The target was the control protein C.SmaI from Enterobacterales, or possibly one domain of it: MPDADICFMDIKEILAENVRSYRNINNLSQEQLAEISGLHRTYIGSVERKERNVTLSTLIILAKALNTSVPKLLTRQGLKNEQG

The starting design was a 78-residue minibinder: MKKKKKKKKKKKKKFFFKLTKKTAKEFIEFFKTNENGESFIEFLEELIENEEDEEIRIYFKKVLKILKKILKKKKKKQ

Predicted structure:
Amino acid sequence: MPDADICFMDIKEILAENVRSYRNINNLSQEQLAEISGLHRTYIGSVERKERNVTLSTLIILAKALNTSVPKLLTRQGLKNEQG
Amino acid sequence: MKKKKKKKKKKKKKFFFKLTKKTAKEFIEFFKTNENGESFIEFLEELIENEEDEEIRIYFKKVLKILKKILKKKKKKQ
Repeated sequence: MPDADICFMDIKEILAENVRSYRNINNLSQEQLAEISGLHRTYIGSVERKERNVTLSTLIILAKALNTSVPKLLTRQGLKNEQG
Repeated sequence: MKKKKKKKKKKKKKFFFKLTKKTAKEFIEFFKTNENGESFIEFLEELIENEEDEEIRIYFKKVLKILKKILKKKKKKQ
């Protein structure tokens, strides 16, 4: 049980960070990402708040909208808007 | 009109399946190059089970079998 809980928390955390990071890199608001992806803005917000179990279909849509891939969305990438 | 809506829905589904196939290839390549695929298998299984679109679920179940074979092959080559 502890390992399963940690695994779920890591993935939701990774997804939230990556969606936010890729959205910021593309200079998109949550509303603009919603428009591009066809997802509702509140759904995108819930993903970034780690409050929703996403589907594979949603990940495919988000990856397309964010100009990335689903494996990248699920992997820690270090995609921070860090100062040069 | 109903006819327009049906045609539009069919085109959207076909395009989405192109994205789905592309995504599967990306996962396959990811598993070939990454050692941490085992944890992704468990997560991918849950994503597939939660998927409401039956066609996507069936397709990715097949993809999952391929990914598991890749991991098994990597273990033996060690």

The site was a largely nonpolar surface formed by target helices and their adjoining loops. The binder's first helix lay along target I60, I61, K64, V70 and P71. Its second helix met F8, I11, L74 and the stretch from V54 to L59, the following loop reached L56 and S57, and its third helix also touched L56. All structures and changes in binding described here were predicted by computation, and none was measured. Each trial was compared with the parent sequence, meaning the best design up to that point.

Trial 1 made the swap E51F, and the variant ranked far lower. Binder E51, in the loop after the second helix, had hydrogen-bonded to target S57 and to the backbone of L56 and S57. With phenylalanine there, the binder could not be placed reliably. An aromatic ring cannot replace those bonds, which suggested that they helped to anchor the complex.

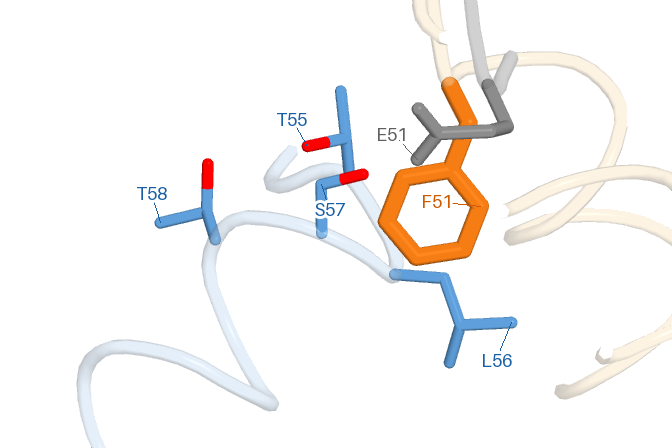
E51F laid onto the parent's pose near target T55, L56, S57 and T58, with the old side chain gray, the new one orange and target residues blue. Throughout, dashed lines are the polar contacts of just the one model drawn; the text goes by what most predictions agree on, which may be fewer bonds.

In trial 2, F43L left the ranking essentially unchanged. Leucine on the second helix reached target I11 and L74, as phenylalanine had. Binder S39 gained contact with target F8, while binder F40 and L47 lost L74 and V54, respectively. An aromatic ring seemed dispensable here, but the parent sequence kept F43.

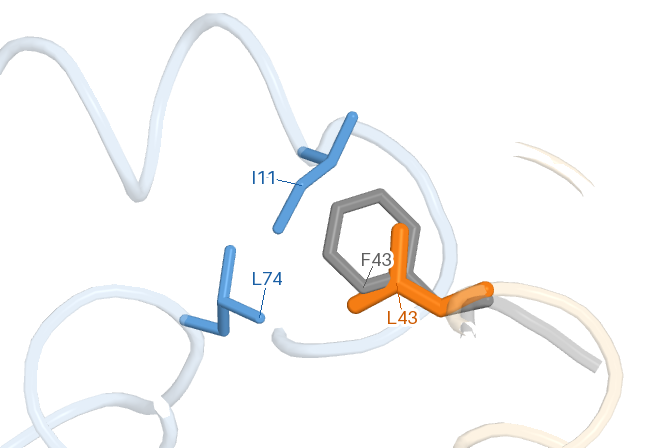
F43L beside target I11 and L74.

Trial 3, T23Y/E26Q/L44V/E51Y, gave a much poorer predicted binder. In the parent, T23 had rested against target I60 and V70, E26 had touched S69 and P71, and L44 had only grazed L56. No dependable pose emerged. Losing the E51 hydrogen bonds again could have been enough, although a bulky tyrosine at 23 might also have crowded the interface.

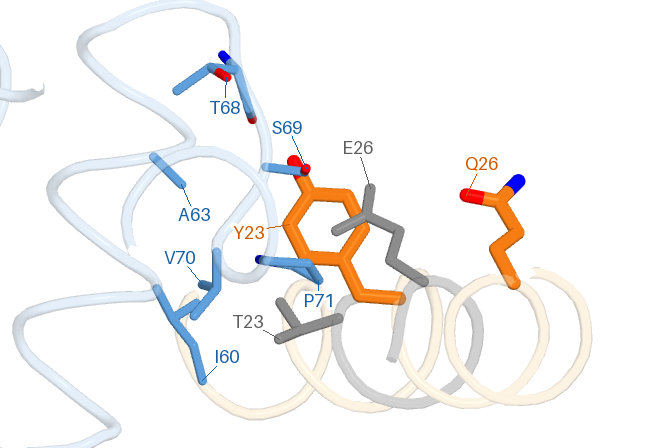
T23Y and E26Q laid onto the parent's pose, with target I60, A63, T68, S69, V70 and P71.

F16W/F30I/E51W, in trial 4, also ranked far lower. Binder F16 had covered target S57, I60 and I61, and F30 had leaned on P71, but the variant's placement was too uncertain to follow these contacts. Every aromatic replacement of E51 had now accompanied a steep fall, so little could be inferred about the other two swaps.

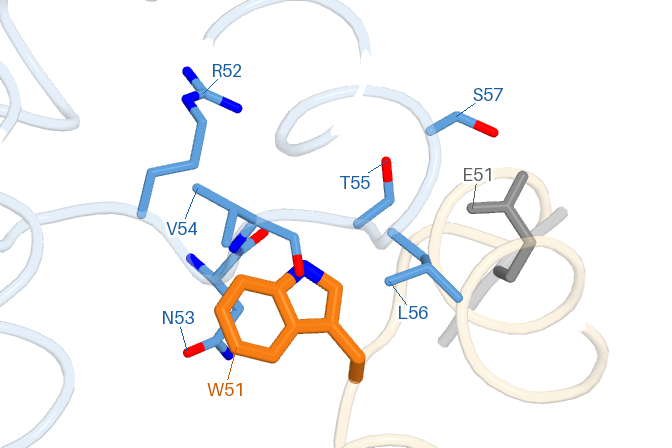
E51W laid onto the parent's pose beside target residues R52 through S57.

Trial 5 combined F16H/F40I/E46M/F60L and ranked lower. Binder F40 had touched target L74, E46 had touched F8, and F60 had reached L56 from the third helix. The pose became uncertain even with E51 intact. Replacing three phenylalanines at once may have weakened both the interface and the binder's own core, but no single swap could be blamed.

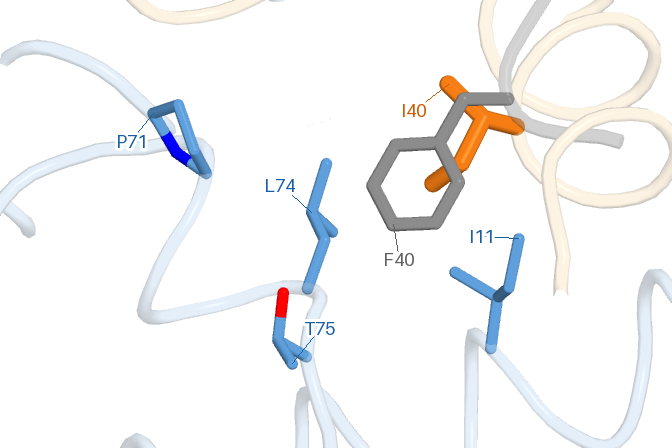
F40I among target I11, P71, L74 and T75.

Trial 6, F15L/F30H/F40A/F60L, produced a poorer predicted binder. The four phenylalanines had met target K64, P71, L74 and L56, respectively, and without them no reliable arrangement was found. Each replacement was smaller, so a cumulative loss of nonpolar surface was plausible. F60L was shared with trial 5, but was never tested alone.

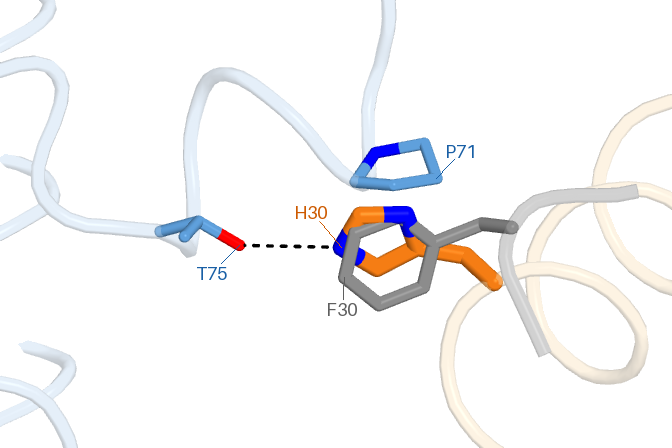
F30H next to target P71 and T75.

With E46I in trial 7, the design ranked about level with the parent sequence. Isoleucine on the second helix kept the contact with target F8 and added I11, while binder E26 lost S69. A nonpolar side chain looked suited to these neighbors, yet the extra contact brought no predicted benefit, and the swap was not kept.

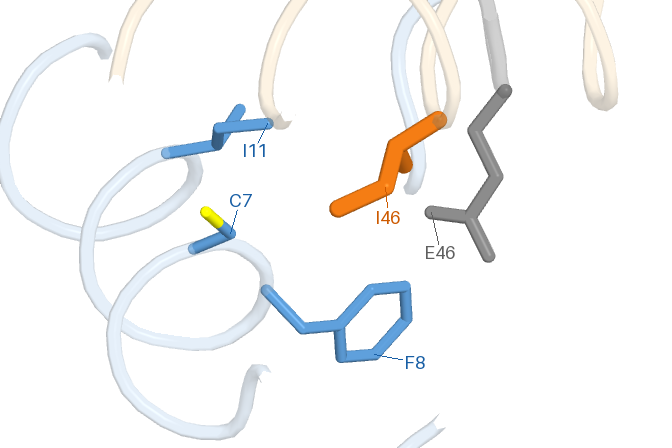
E46I alongside target C7, F8 and I11.

Trial 8 introduced S39A, which ranked higher. Serine on the second helix had scarcely reached target C7, whereas alanine sat against it. Binder F40 also gained target I11, and binder E26 lost S69. Alanine favors helices and has no hydroxyl needing a partner, either of which might have helped beside this nonpolar patch. As the only swap, S39A could take the credit, and the variant became the parent sequence.

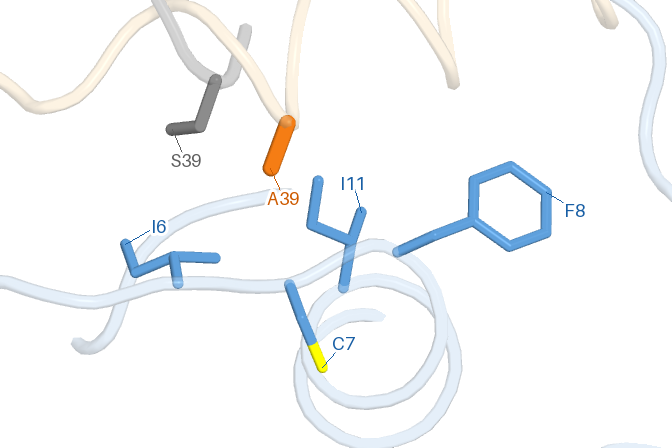
S39A with target I6, C7, F8 and I11.

F27L made no appreciable difference to the ranking in trial 9. In the new parent, F27 on the first helix spanned target V70, P71 and L74. Leucine retained only P71, and binder L47 lost target L59. The contacts did not explain why this thinner coverage cost so little. The parent sequence stayed as it was.

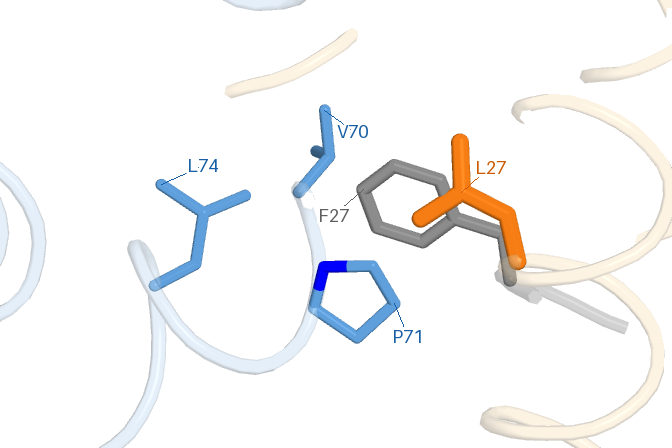
F27L facing target V70, P71 and L74.

Trial 10, T20V/F27L/F30H/L47A, yielded a better predicted binder. On the first helix, V20 kept threonine's contact with target I60 while replacing a hydroxyl with a methyl group, and L27 again touched only P71. H30 retained P71 and T75 and added a hydrogen bond to T75, which phenylalanine's ring could not make.

On the second helix, L47 had spread over target V54, T55, L56 and L59. A47 kept T55 and formed a backbone-to-backbone hydrogen bond with L56, while binder F43 gained V54 and F40 lost I11. The smaller residue may have let the two backbones approach more closely. The gain could not be assigned to one swap, although F27L alone had been neutral. All four were carried forward.

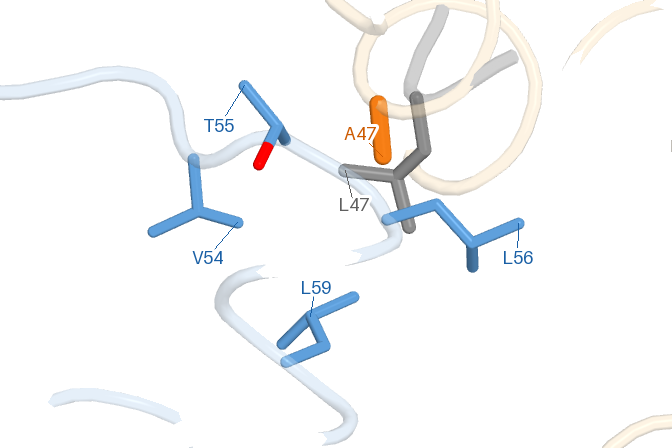
L47A beside target V54, T55, L56 and L59.

In trial 11, F16R/H30T/N50L/E51T ranked lower. R16 had no consistent contact where phenylalanine had covered target S57, I60 and I61, and T30 kept P71 but lost T75. L50 touched N53 and T55 but gave up asparagine's hydrogen bond to the V54 backbone. T51 bonded to the backbone of L56 in place of glutamate's bonds to S57. New contacts from binder F40 to target I11 and binder E42 to target F8 did not compensate. The fall probably reflected some mixture of lost nonpolar cover and lost hydrogen bonds.

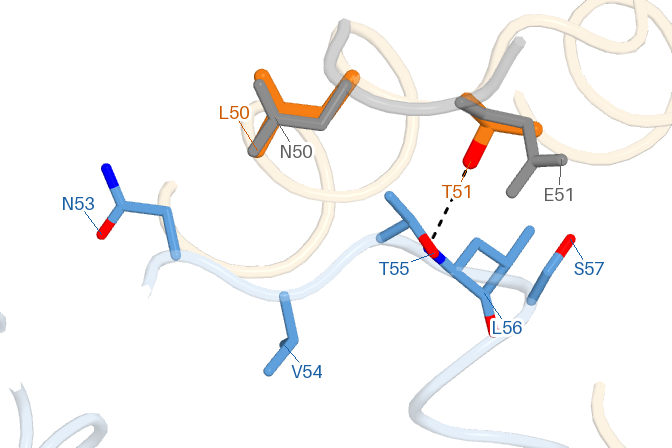
N50L and E51T along target N53, V54, T55, L56 and S57.

Trial 12 tested L19W, and it ranked neither higher nor lower to any clear degree. Tryptophan on the first helix met the same target residues as leucine, I60 and K64. There was apparently room for the larger ring but nothing new for it to reach, and L19 remained.

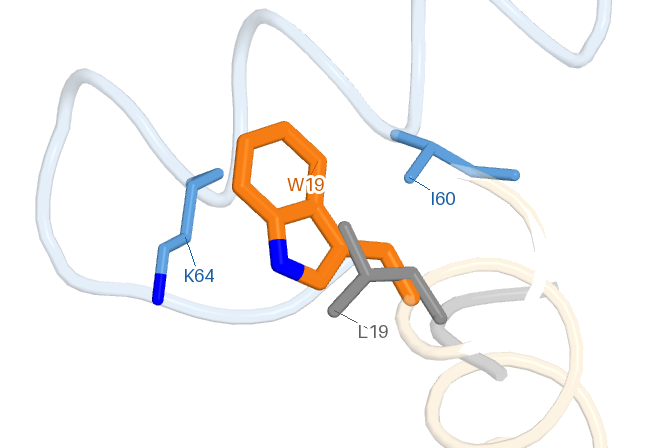
L19W against target I60 and K64.

A far poorer predicted binder came from E26K/L27P/F43W/E51M in trial 13. Binder E26 and L27 had both touched target P71, and F43 had nestled among I11, K12, V54, L59 and L74. The variant had no trustworthy pose. Proline could have disrupted the first helix, tryptophan could have overfilled the space at 43, and methionine could not reproduce the E51 hydrogen bonds. These explanations could not be separated.

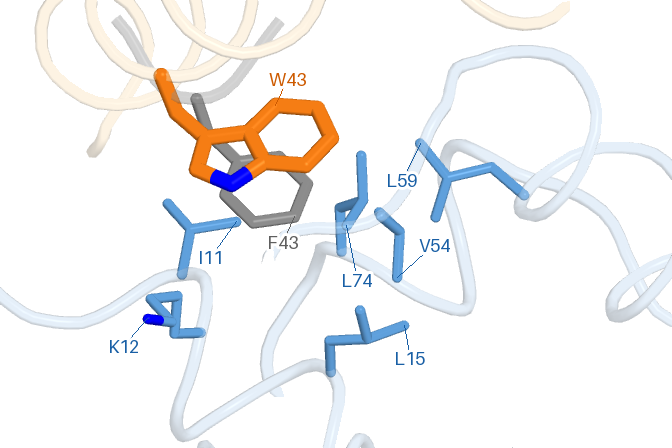
F43W laid onto the parent's pose among target I11, K12, L15, V54, L59 and L74.

Trial 14 brought together F16M/F40Q/I48V and ranked higher. Flexible, nonpolar M16 preserved the contacts with target S57, I60 and I61. Where F40 had simply rested against target L74, Q40 hydrogen-bonded to the L74 backbone and to T75. V48 made firmer contact with target L56 than the larger isoleucine had. Binder A39, L44 and A47 also gained target I11, L74 and L56, respectively, suggesting that the second helix had settled more snugly. The individual contributions were unresolved, and all three swaps entered the parent sequence.

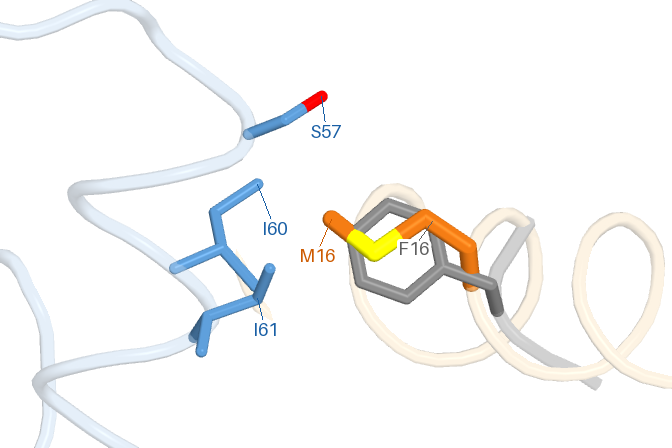
F16M over target S57, I60 and I61.

For L19W/K22E/I56V, in trial 15, the ranking was about the same as the parent's. W19 again met target I60 and K64. Binder K22 had lacked a regular partner, whereas E22 formed a salt bridge with K64, and binder F15 lost its contact with that lysine. Binder V56, like the isoleucine before it, only brushed target L56. A salt bridge exposed to water often adds little, which may have applied here. None of these swaps was retained.

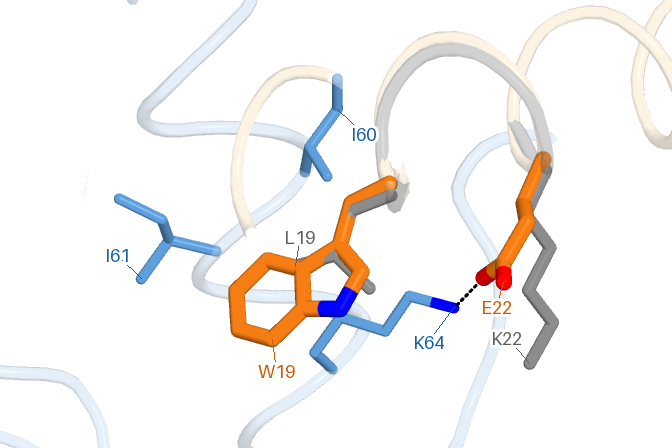
L19W and K22E near target I60, I61 and K64.

Trial 16, V20R/L27D/L44H/F60T, ranked far lower. The four original binder residues had made nonpolar contacts with target I60, P71, L74 and L56, respectively, and the variant could not be positioned with any certainty. Burying charged or polar groups against such surfaces is usually costly, and the binder's own core may have suffered as well.

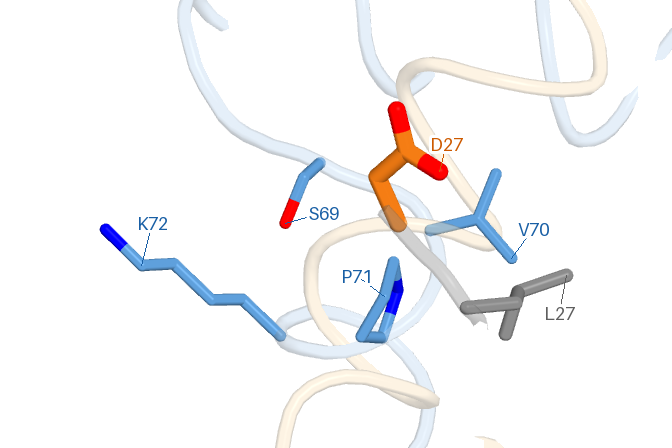
L27D laid onto the parent's pose beside target S69, V70, P71 and K72.

The best design overall came from trial 14 and carried F16M/T20V/F27L/F30H/S39A/F40Q/L47A/I48V relative to the start. It ranked far higher than the starting design, and its interface was predicted with confidence.

Its sequence was: MKKKKKKKKKKKKKFMFKLVKKTAKELIEHFKTNENGEAQIEFLEEAVENEEDEEIRIYFKKVLKILKKILKKKKKKQ

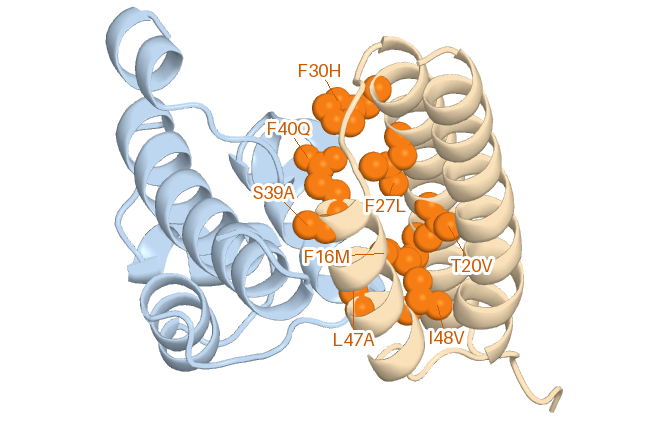
The whole final complex, with the target pale blue, the binder pale orange and side chains that differ from the start as orange spheres.

For this target, the predictions favored a mostly nonpolar binding face with hydrogen bonds at particular spots. On the binder's first helix, that meant nonpolar residues at 16, 19 and 20 and a compact T23 around target I60, with L27 and H30 against P71. The bond from H30 to T75 was absent in the final model, so it appeared optional. On the second helix, the preferred design had alanine at 39 beside target C7 and I11, a substantial hydrophobic residue at 43 between I11, V54 and L74, and L44 against L74. Small A47 and V48, together with F60, met target L56.

The favored polar contacts ran from binder Q40 to target L74 and T75, from the A47 backbone to L56, from N50 to V54, and from E51 to S57. Every variant lacking E51 ranked lower, and far lower when the replacement was bulky and largely nonpolar, though only E51F was tested alone. The combined swaps also argued, less directly, against charges at 16, 20 and 27, proline within the first helix, and removing three or more phenylalanines at once. Extra bulk at 19, extra nonpolar contact at 46 and a variant with a salt bridge to target K64 offered no predicted advantage.